Student: How does a binder cover exposed tyrosines while also satisfying nearby arginines and a strand's backbone? That is the problem posed by this site on a NusG-like N-terminal domain-containing protein from Eubacteriales.

The target is: MSMYALQVIGGQEVEIMQKLRRKGVDARCPQECRMIRRGGSWQEQLYTLFPSYLFVSTPDVYRVYYAVRNEEGVLHWLGASKGTPEPLSEREEANILWLAGDGPMPPSEAELREDGTLDFTSGPLAHLKELLEKVNRHDRRATVKVPIGGEDKTITLSYRLNGKQEPANTAAAGTPRSGKAADIF

The starting 92-residue minibinder is: MEEIKAEELSKEELEKAAEVAKKAVKLNLKGNPKRFLEYEKGNELHIVDRETGKVYVFDENGYPKRIRKAKPEDLEKAKEYLKRPPKIDVVR

Predicted starting complex, target first:
Amino acid sequence: MSMYALQVIGGQEVEIMQKLRRKGVDARCPQECRMIRRGGSWQEQLYTLFPSYLFVSTPDVYRVYYAVRNEEGVLHWLGASKGTPEPLSEREEANILWLAGDGPMPPSEAELREDGTLDFTSGPLAHLKELLEKVNRHDRRATVKVPIGGEDKTITLSYRLNGKQEPANTAAAGTPRSGKAADIF
Amino acid sequence: MEEIKAEELSKEELEKAAEVAKKAVKLNLKGNPKRFLEYEKGNELHIVDRETGKVYVFDENGYPKRIRKAKPEDLEKAKEYLKRPPKIDVVR
């Protein structure tokens, strides 16, 4: 069992993932569920963490190569030039499995320390803090560099700041697992 | 006899078909489609192994379905298909 990166047309990741799953291909599309303000109200929006990529788990990539060969929007496998598809490293695979989870992830939780620095207490920014690149405190976004196929991919993750007098409950903190993304077939 | 047991392959035959598919992908991606020629008929993929004279037939999901002896028409169909570029490739 190994994991491979499959490049697809940007904006069609979830649609193509569902098509592949119907064919018995274990494809994953890591997503984050963000709360955005729109017309004076808050709405949930799903964001693809790795645009244009699906991650395929299979014991036989050559079978999958043929299974997806005619699917519209499937473009390239990641691998060596003039070679065959290459599996992700075990560390790379573990990060993708964690990020993909059972569905879209909620934003990370952060607290402001007494010295004015941020402490990511839960979520993907806490899990990937050694890969942290930049923090945008105004937008409550941070970038991390995630190695995929030995090359860093910059992904953007959101966080919530619990600087109010009452911290949010981390188990229920306004980011329920959305059934919509997990139920798309 | 071209096919004695439709739809039922031994473990050894399944393993051989999987190895044929692997070799065909590797050689064709390298631009060497001499031994393993491919063509599609309906939703089935046919891989002709010119060295052994066998055709390996796979379903739309890439699972082996049948192994049979090659016929002259298999080579003619594969020649027409040979002019097509690979549908997907591998990039860094």

Tutor: All structures and outcomes here are computed, not measured. Each round mutates the binder and compares it with the reference, the best design so far.

Student: Binder Val25 rests against target Tyr62, Tyr65 and Tyr66, and Leu45 against target Tyr66 and Arg69. What does Val25Ala + Leu45Val do to binding?

Tutor: It strengthens predicted binding, and this becomes the reference. Ala25 keeps all three tyrosines, Val45 keeps Tyr66, and the binder backbone at Ala21 and Ala25 now hydrogen-bonds to Tyr66. Smaller side chains may let that ring settle closer.

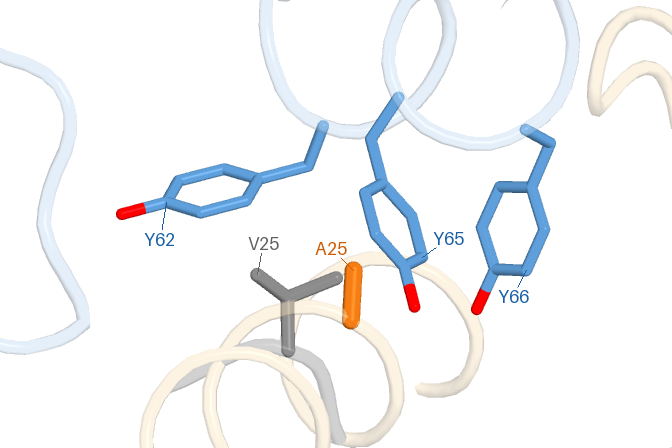
Val25Ala is shown with the old side chain gray, the new one orange, and target Tyr62, Tyr65 and Tyr66 blue. Only one of the repeated predictions is pictured each time, with dashes for its possible hydrogen bonds; the discussion ignores those that don't recur across predictions.

Student: Lys26 touches target Tyr62, while Leu29 touches target Tyr62, Tyr65, Gly83 and Pro85. Is the binder improved by Lys26Glu + Leu29Phe?

Tutor: It appears not; predicted binding worsens greatly. Glu26 hydrogen-bonds to Tyr62, and both new residues reach target Thr84, so the contacts don't explain the loss.

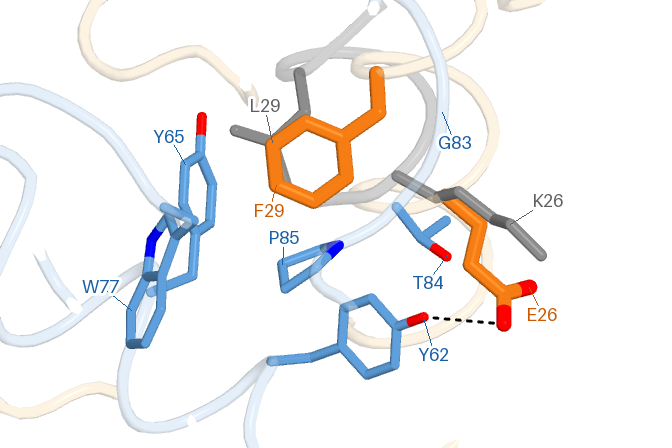
Leu29Phe and Lys26Glu appear with target Tyr62, Tyr65, Thr84 and Pro85.

Student: Asp89 hydrogen-bonds to target His76 and pairs backbones with target Trp77. Is Leu29Phe + Asp89Thr, which also replaces that tyrosine-facing leucine, expected to enhance or reduce affinity?

Tutor: It is expected to reduce it sharply. No reliable bound arrangement emerges, leaving the cause unclear.

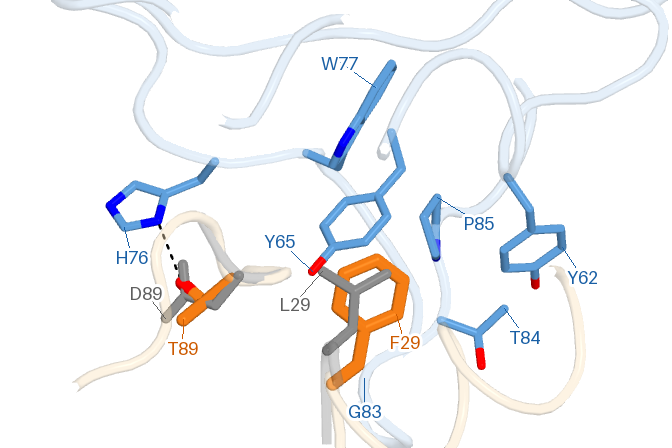
Leu29Phe and Asp89Thr appear with target Tyr65, His76 and Trp77.

Student: Ala21 and Val45 meet target Tyr66, and Pro86 meets target Arg69. Weaker or stronger with Ala21Gly + Val45Leu + Pro86Gly?

Tutor: Much weaker in the prediction, with no dependable placement. The glycines may loosen the first helix and the tail.

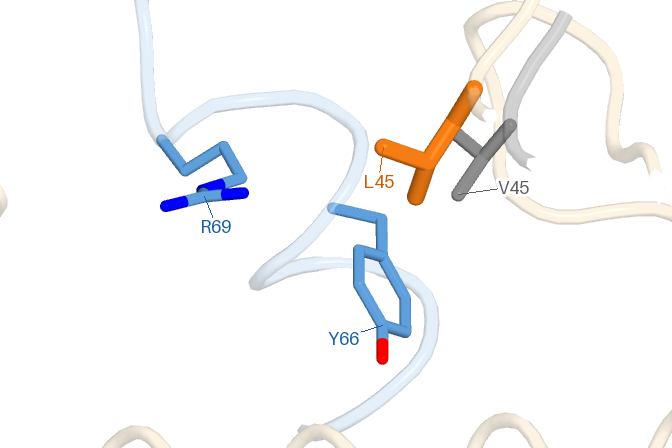
Val45Leu appears with target Tyr66 and Arg69.

Student: Back at the helix positions touching target Tyr62, what does Lys26Glu + Leu29Pro do?

Tutor: It severely weakens modelled binding, and the docking is uncertain. Proline lacks the backbone NH that a helix uses, so it may distort this one.

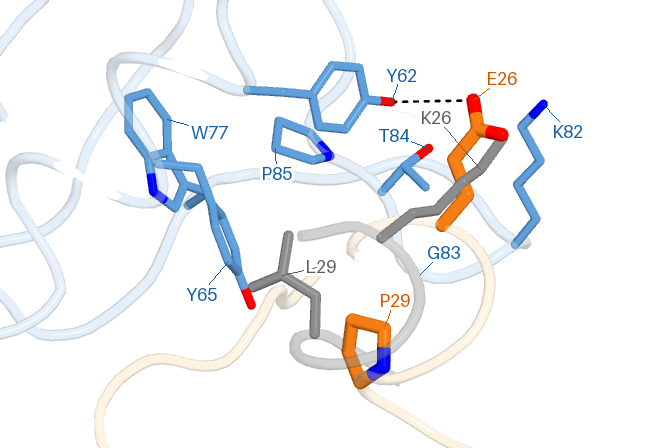
Leu29Pro and Lys26Glu appear with target Tyr62, Tyr65 and Thr84.

Student: Lys22 touches target Tyr62, Ala25 sits among the tyrosines, and Glu38 forms a salt bridge with target Arg69. Does Lys22Phe + Ala25Leu + Glu38Gln improve things?

Tutor: Apparently not; predicted binding is far worse. Gln38 hydrogen-bonds to target Tyr66, but the salt bridge and both helix backbone bonds to Tyr66 disappear. Leucine's bulk may push that ring away.

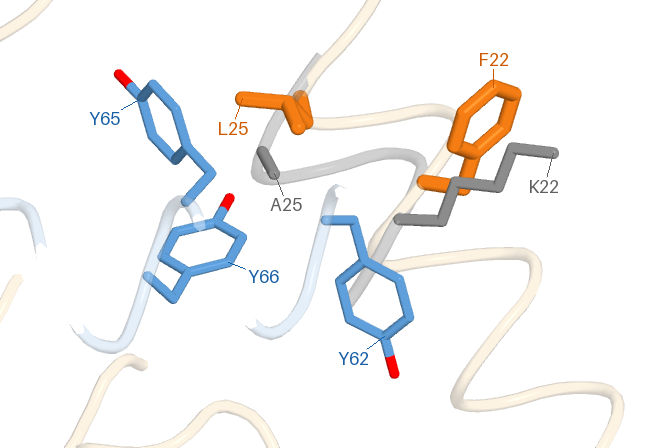
Ala25Leu and Lys22Phe appear with target Tyr62, Tyr65 and Tyr66.

Student: Glu40 pairs with target Arg69 and hydrogen-bonds to target Asn70. Should Lys22Tyr + Glu40Tyr, also changing the lysine beside Tyr62, raise or lower affinity?

Tutor: Expected affinity falls steeply, and the complex is poorly defined. Removing a negative partner for Arg69 is one plausible cause.

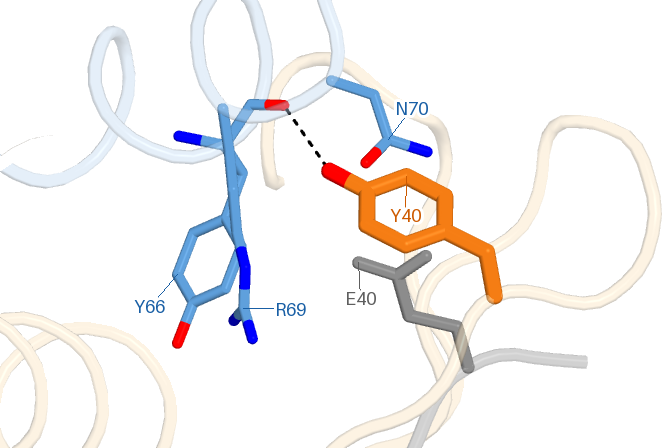
Glu40Tyr appears with target Tyr66, Arg69 and Asn70.

Student: Ala25 contacts the tyrosines, whereas strand residue Leu37 has no steady target partner. Weaker or stronger with Ala25Gly + Leu37Val?

Tutor: Far weaker, as modelled, with no trustworthy pose. Glycine may sacrifice both helix stability and a useful methyl group.

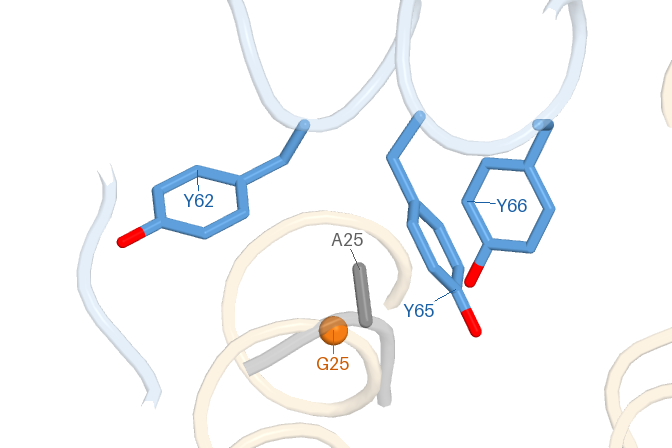
Ala25Gly, laid onto the earlier design's pose, appears with target Tyr62, Tyr65 and Tyr66.

Student: What does Ala25Val + Leu29Pro + Asp89Ser do, changing two tyrosine contacts and a partner of target His76?

Tutor: It greatly weakens predicted binding, leaving the contacts unresolved. Helix proline is again suspect, as is extra bulk at position 25.

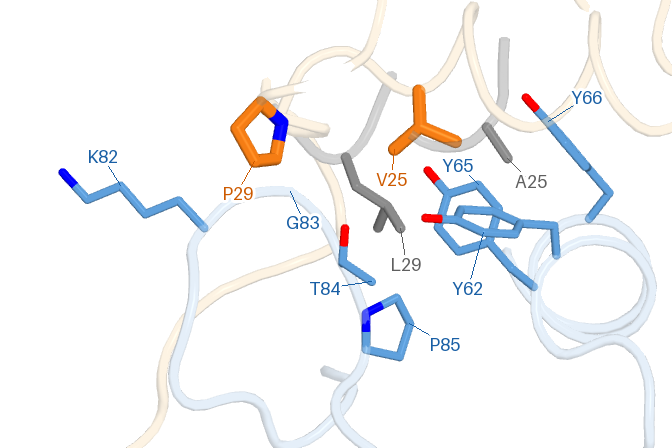
Ala25Val and Leu29Pro appear with target Tyr62, Tyr65 and Tyr66.

Student: Binder Ile47 and Gly62 graze target Tyr66, the glycine also brushes target Arg63, and Asn61 contacts target Arg63 and Ala67. Is Ile47Asp + Asn61Tyr + Gly62Leu an improvement?

Tutor: It appears not; computed binding is much worse. Binder Tyr61 reaches target Lys23 and binder Leu62 lies against Arg63 and Tyr66, but Ala25 loses its hydrogen bond to Tyr66, and Glu40 its bond to Asn70. Aspartate may be costly in these nonpolar surroundings.

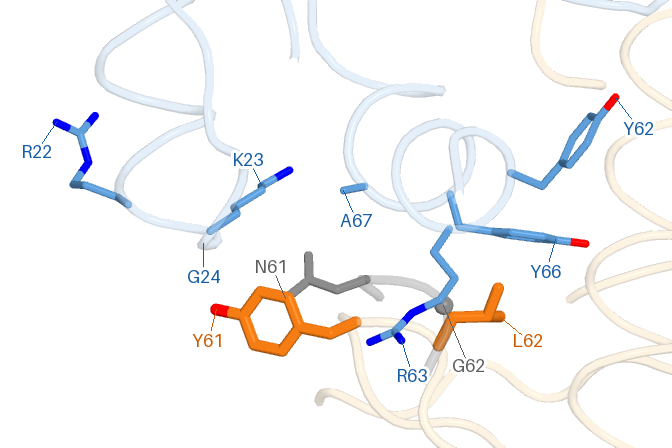
Asn61Tyr and Gly62Leu appear with target Lys23, Arg63 and Tyr66.

Student: In the tail, Ile88 touches target Tyr65, Arg69, Val74 and Trp77. Is Leu29Phe + Ile88Met + Asp89Thr expected to enhance or reduce affinity?

Tutor: It is expected to enhance it, and all three carry forward. Met88 additionally reaches target Val68 and His76, Phe29 lies against Tyr62, Tyr65 and Pro85, and Thr89 preserves the aspartate's hydrogen bonds. The other two mutations fare badly on the same reference without Ile88Met, so methionine makes the difference here. Its flexible, unbranched chain probably fits better between the target's helix and strand.

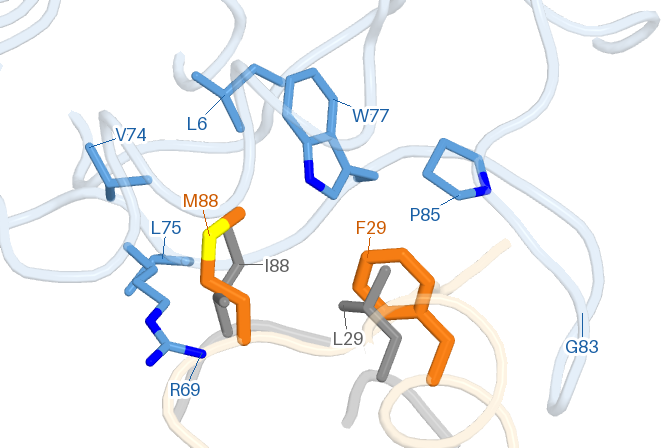
Ile88Met and Leu29Phe appear with target Arg69, Val74, Trp77 and Pro85.

Student: Asn28 now hydrogen-bonds to target Tyr65, while Ala18 and Phe58 lack steady target contacts. Weaker or stronger with Ala18Arg + Asn28Leu + Phe58Leu?

Tutor: Stronger by prediction, giving a new reference. Arg18 and Leu28 make no lasting contact, but Leu58, on the third strand, meets target Tyr66. That packing may outweigh the lost hydrogen bond, though no mutation is isolated.

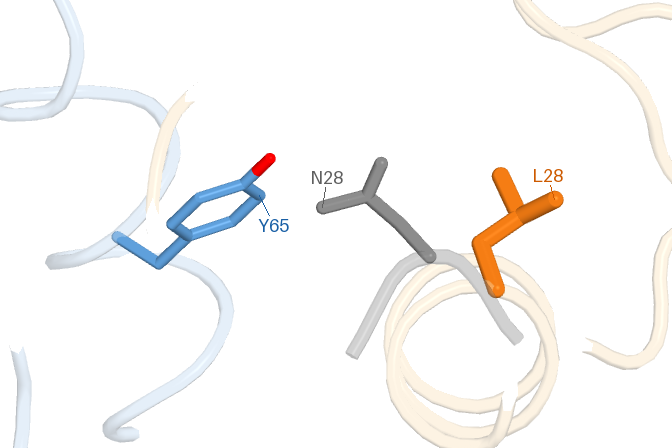
Asn28Leu appears with target Tyr65.

Student: Lys26, Val45 and Asn61 contact target Tyr62, Tyr66 and Arg63, respectively. What does Lys26Arg + Val45Leu + Asn61Asp do?

Tutor: It weakens predicted binding drastically, although those contacts persist and Asp61 gains a salt bridge with target Lys23. Met88 loses His76. Leucine might crowd Tyr66, but the contacts offer little explanation.

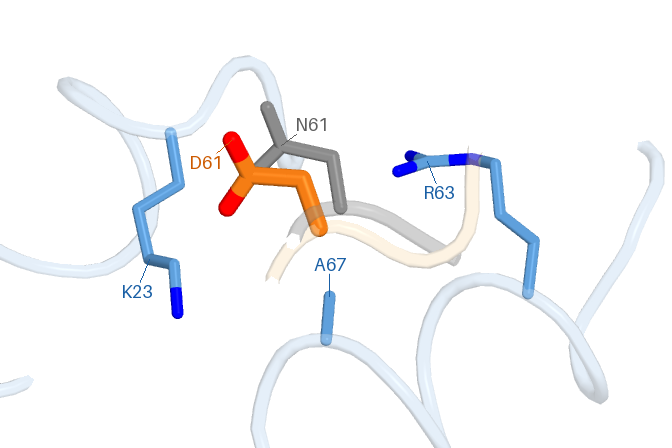
Asn61Asp appears with target Lys23, Arg63 and Ala67.

Student: Lys26 still leans on target Tyr62, and binder Lys77, in the second helix, has no steady target contact. Does Lys26Glu + Lys77Leu improve the binder?

Tutor: It appears so in the prediction, and both are kept. Glu26 adds a hydrogen bond to Tyr62, plausibly accepting it from the hydroxyl, while Leu77 stays off the interface. Glu26 also occurs in two losing designs, so its surroundings or Leu77 may matter.

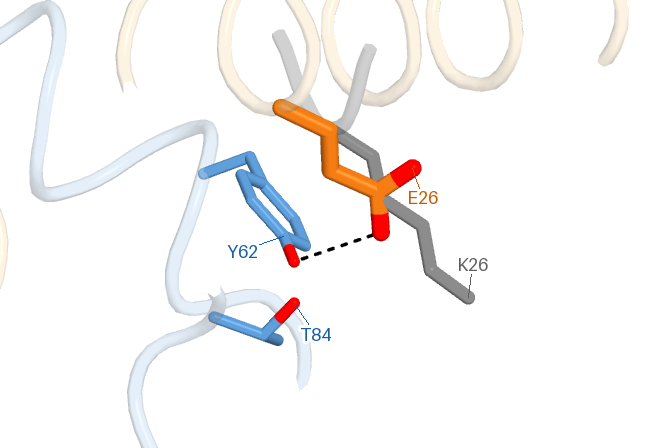
Lys26Glu appears with target Tyr62 and Thr84.

Student: Binder Tyr63 touches and hydrogen-bonds to target Arg63, and Val90 nestles against target Trp77, Gly79, Gly83, Thr84 and Pro85. Should Tyr63Phe + Val90Leu enhance or reduce affinity?

Tutor: It is expected to reduce it. Phe63 keeps the packing without the hydrogen bond, and Leu90 shifts toward target Tyr62 and Tyr65. Either the missing hydroxyl or a poorer fit against the target loop could be responsible.

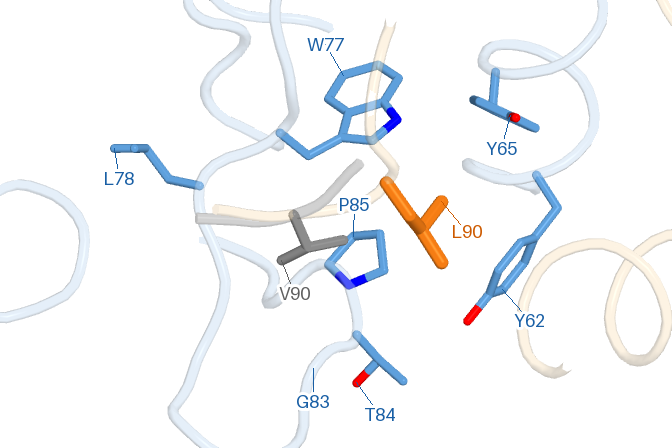
Val90Leu appears with target Tyr62, Tyr65, Trp77 and Pro85.

Student: Which design comes out best overall?

Tutor: The reference that gains Lys26Glu + Lys77Leu, with a confidently modelled interface and far better predicted binding than the start. It also carries Ala18Arg, Val25Ala, Asn28Leu, Leu29Phe, Leu45Val, Phe58Leu, Ile88Met and Asp89Thr.

Its sequence is: MEEIKAEELSKEELEKAREVAKKAAELLFKGNPKRFLEYEKGNEVHIVDRETGKVYVLDENGYPKRIRKAKPEDLELAKEYLKRPPKMTVVR

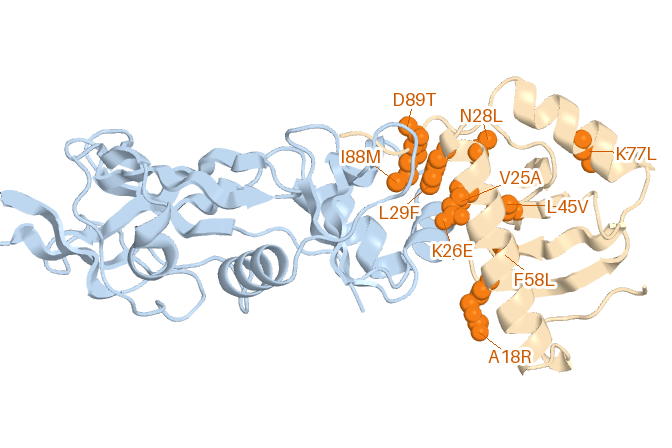
The final complex shows the target in pale blue, the binder in pale orange, and side chains differing from the start as orange spheres.

Student: So what does this target want from a binder?

Tutor: The predictions favor a close, uncrowded fit around target Tyr62, Tyr65 and Tyr66. The binder supplies small Ala21 and Ala25, whose backbone bonds to Tyr66, with nonpolar Val45, Ile47 and Leu58 against that ring and Phe29 against Tyr65. Polar partners complete the patch: binder Glu38 and Glu40 for target Arg69, binder Tyr63 for target Arg63, and binder Glu26 for target Tyr62.

They also favor a tail whose backbone, at positions 89 and 91, pairs with target Trp77 and Gly79, anchored by compact Val90 and flexible Met88, the best-supported single mutation. They disfavor designs with glycine or proline in the contacting helix, extra bulk at 25 or 45, aspartate at 47, or fewer acidic partners for Arg69, though each of those warnings rests on mutations made in combination.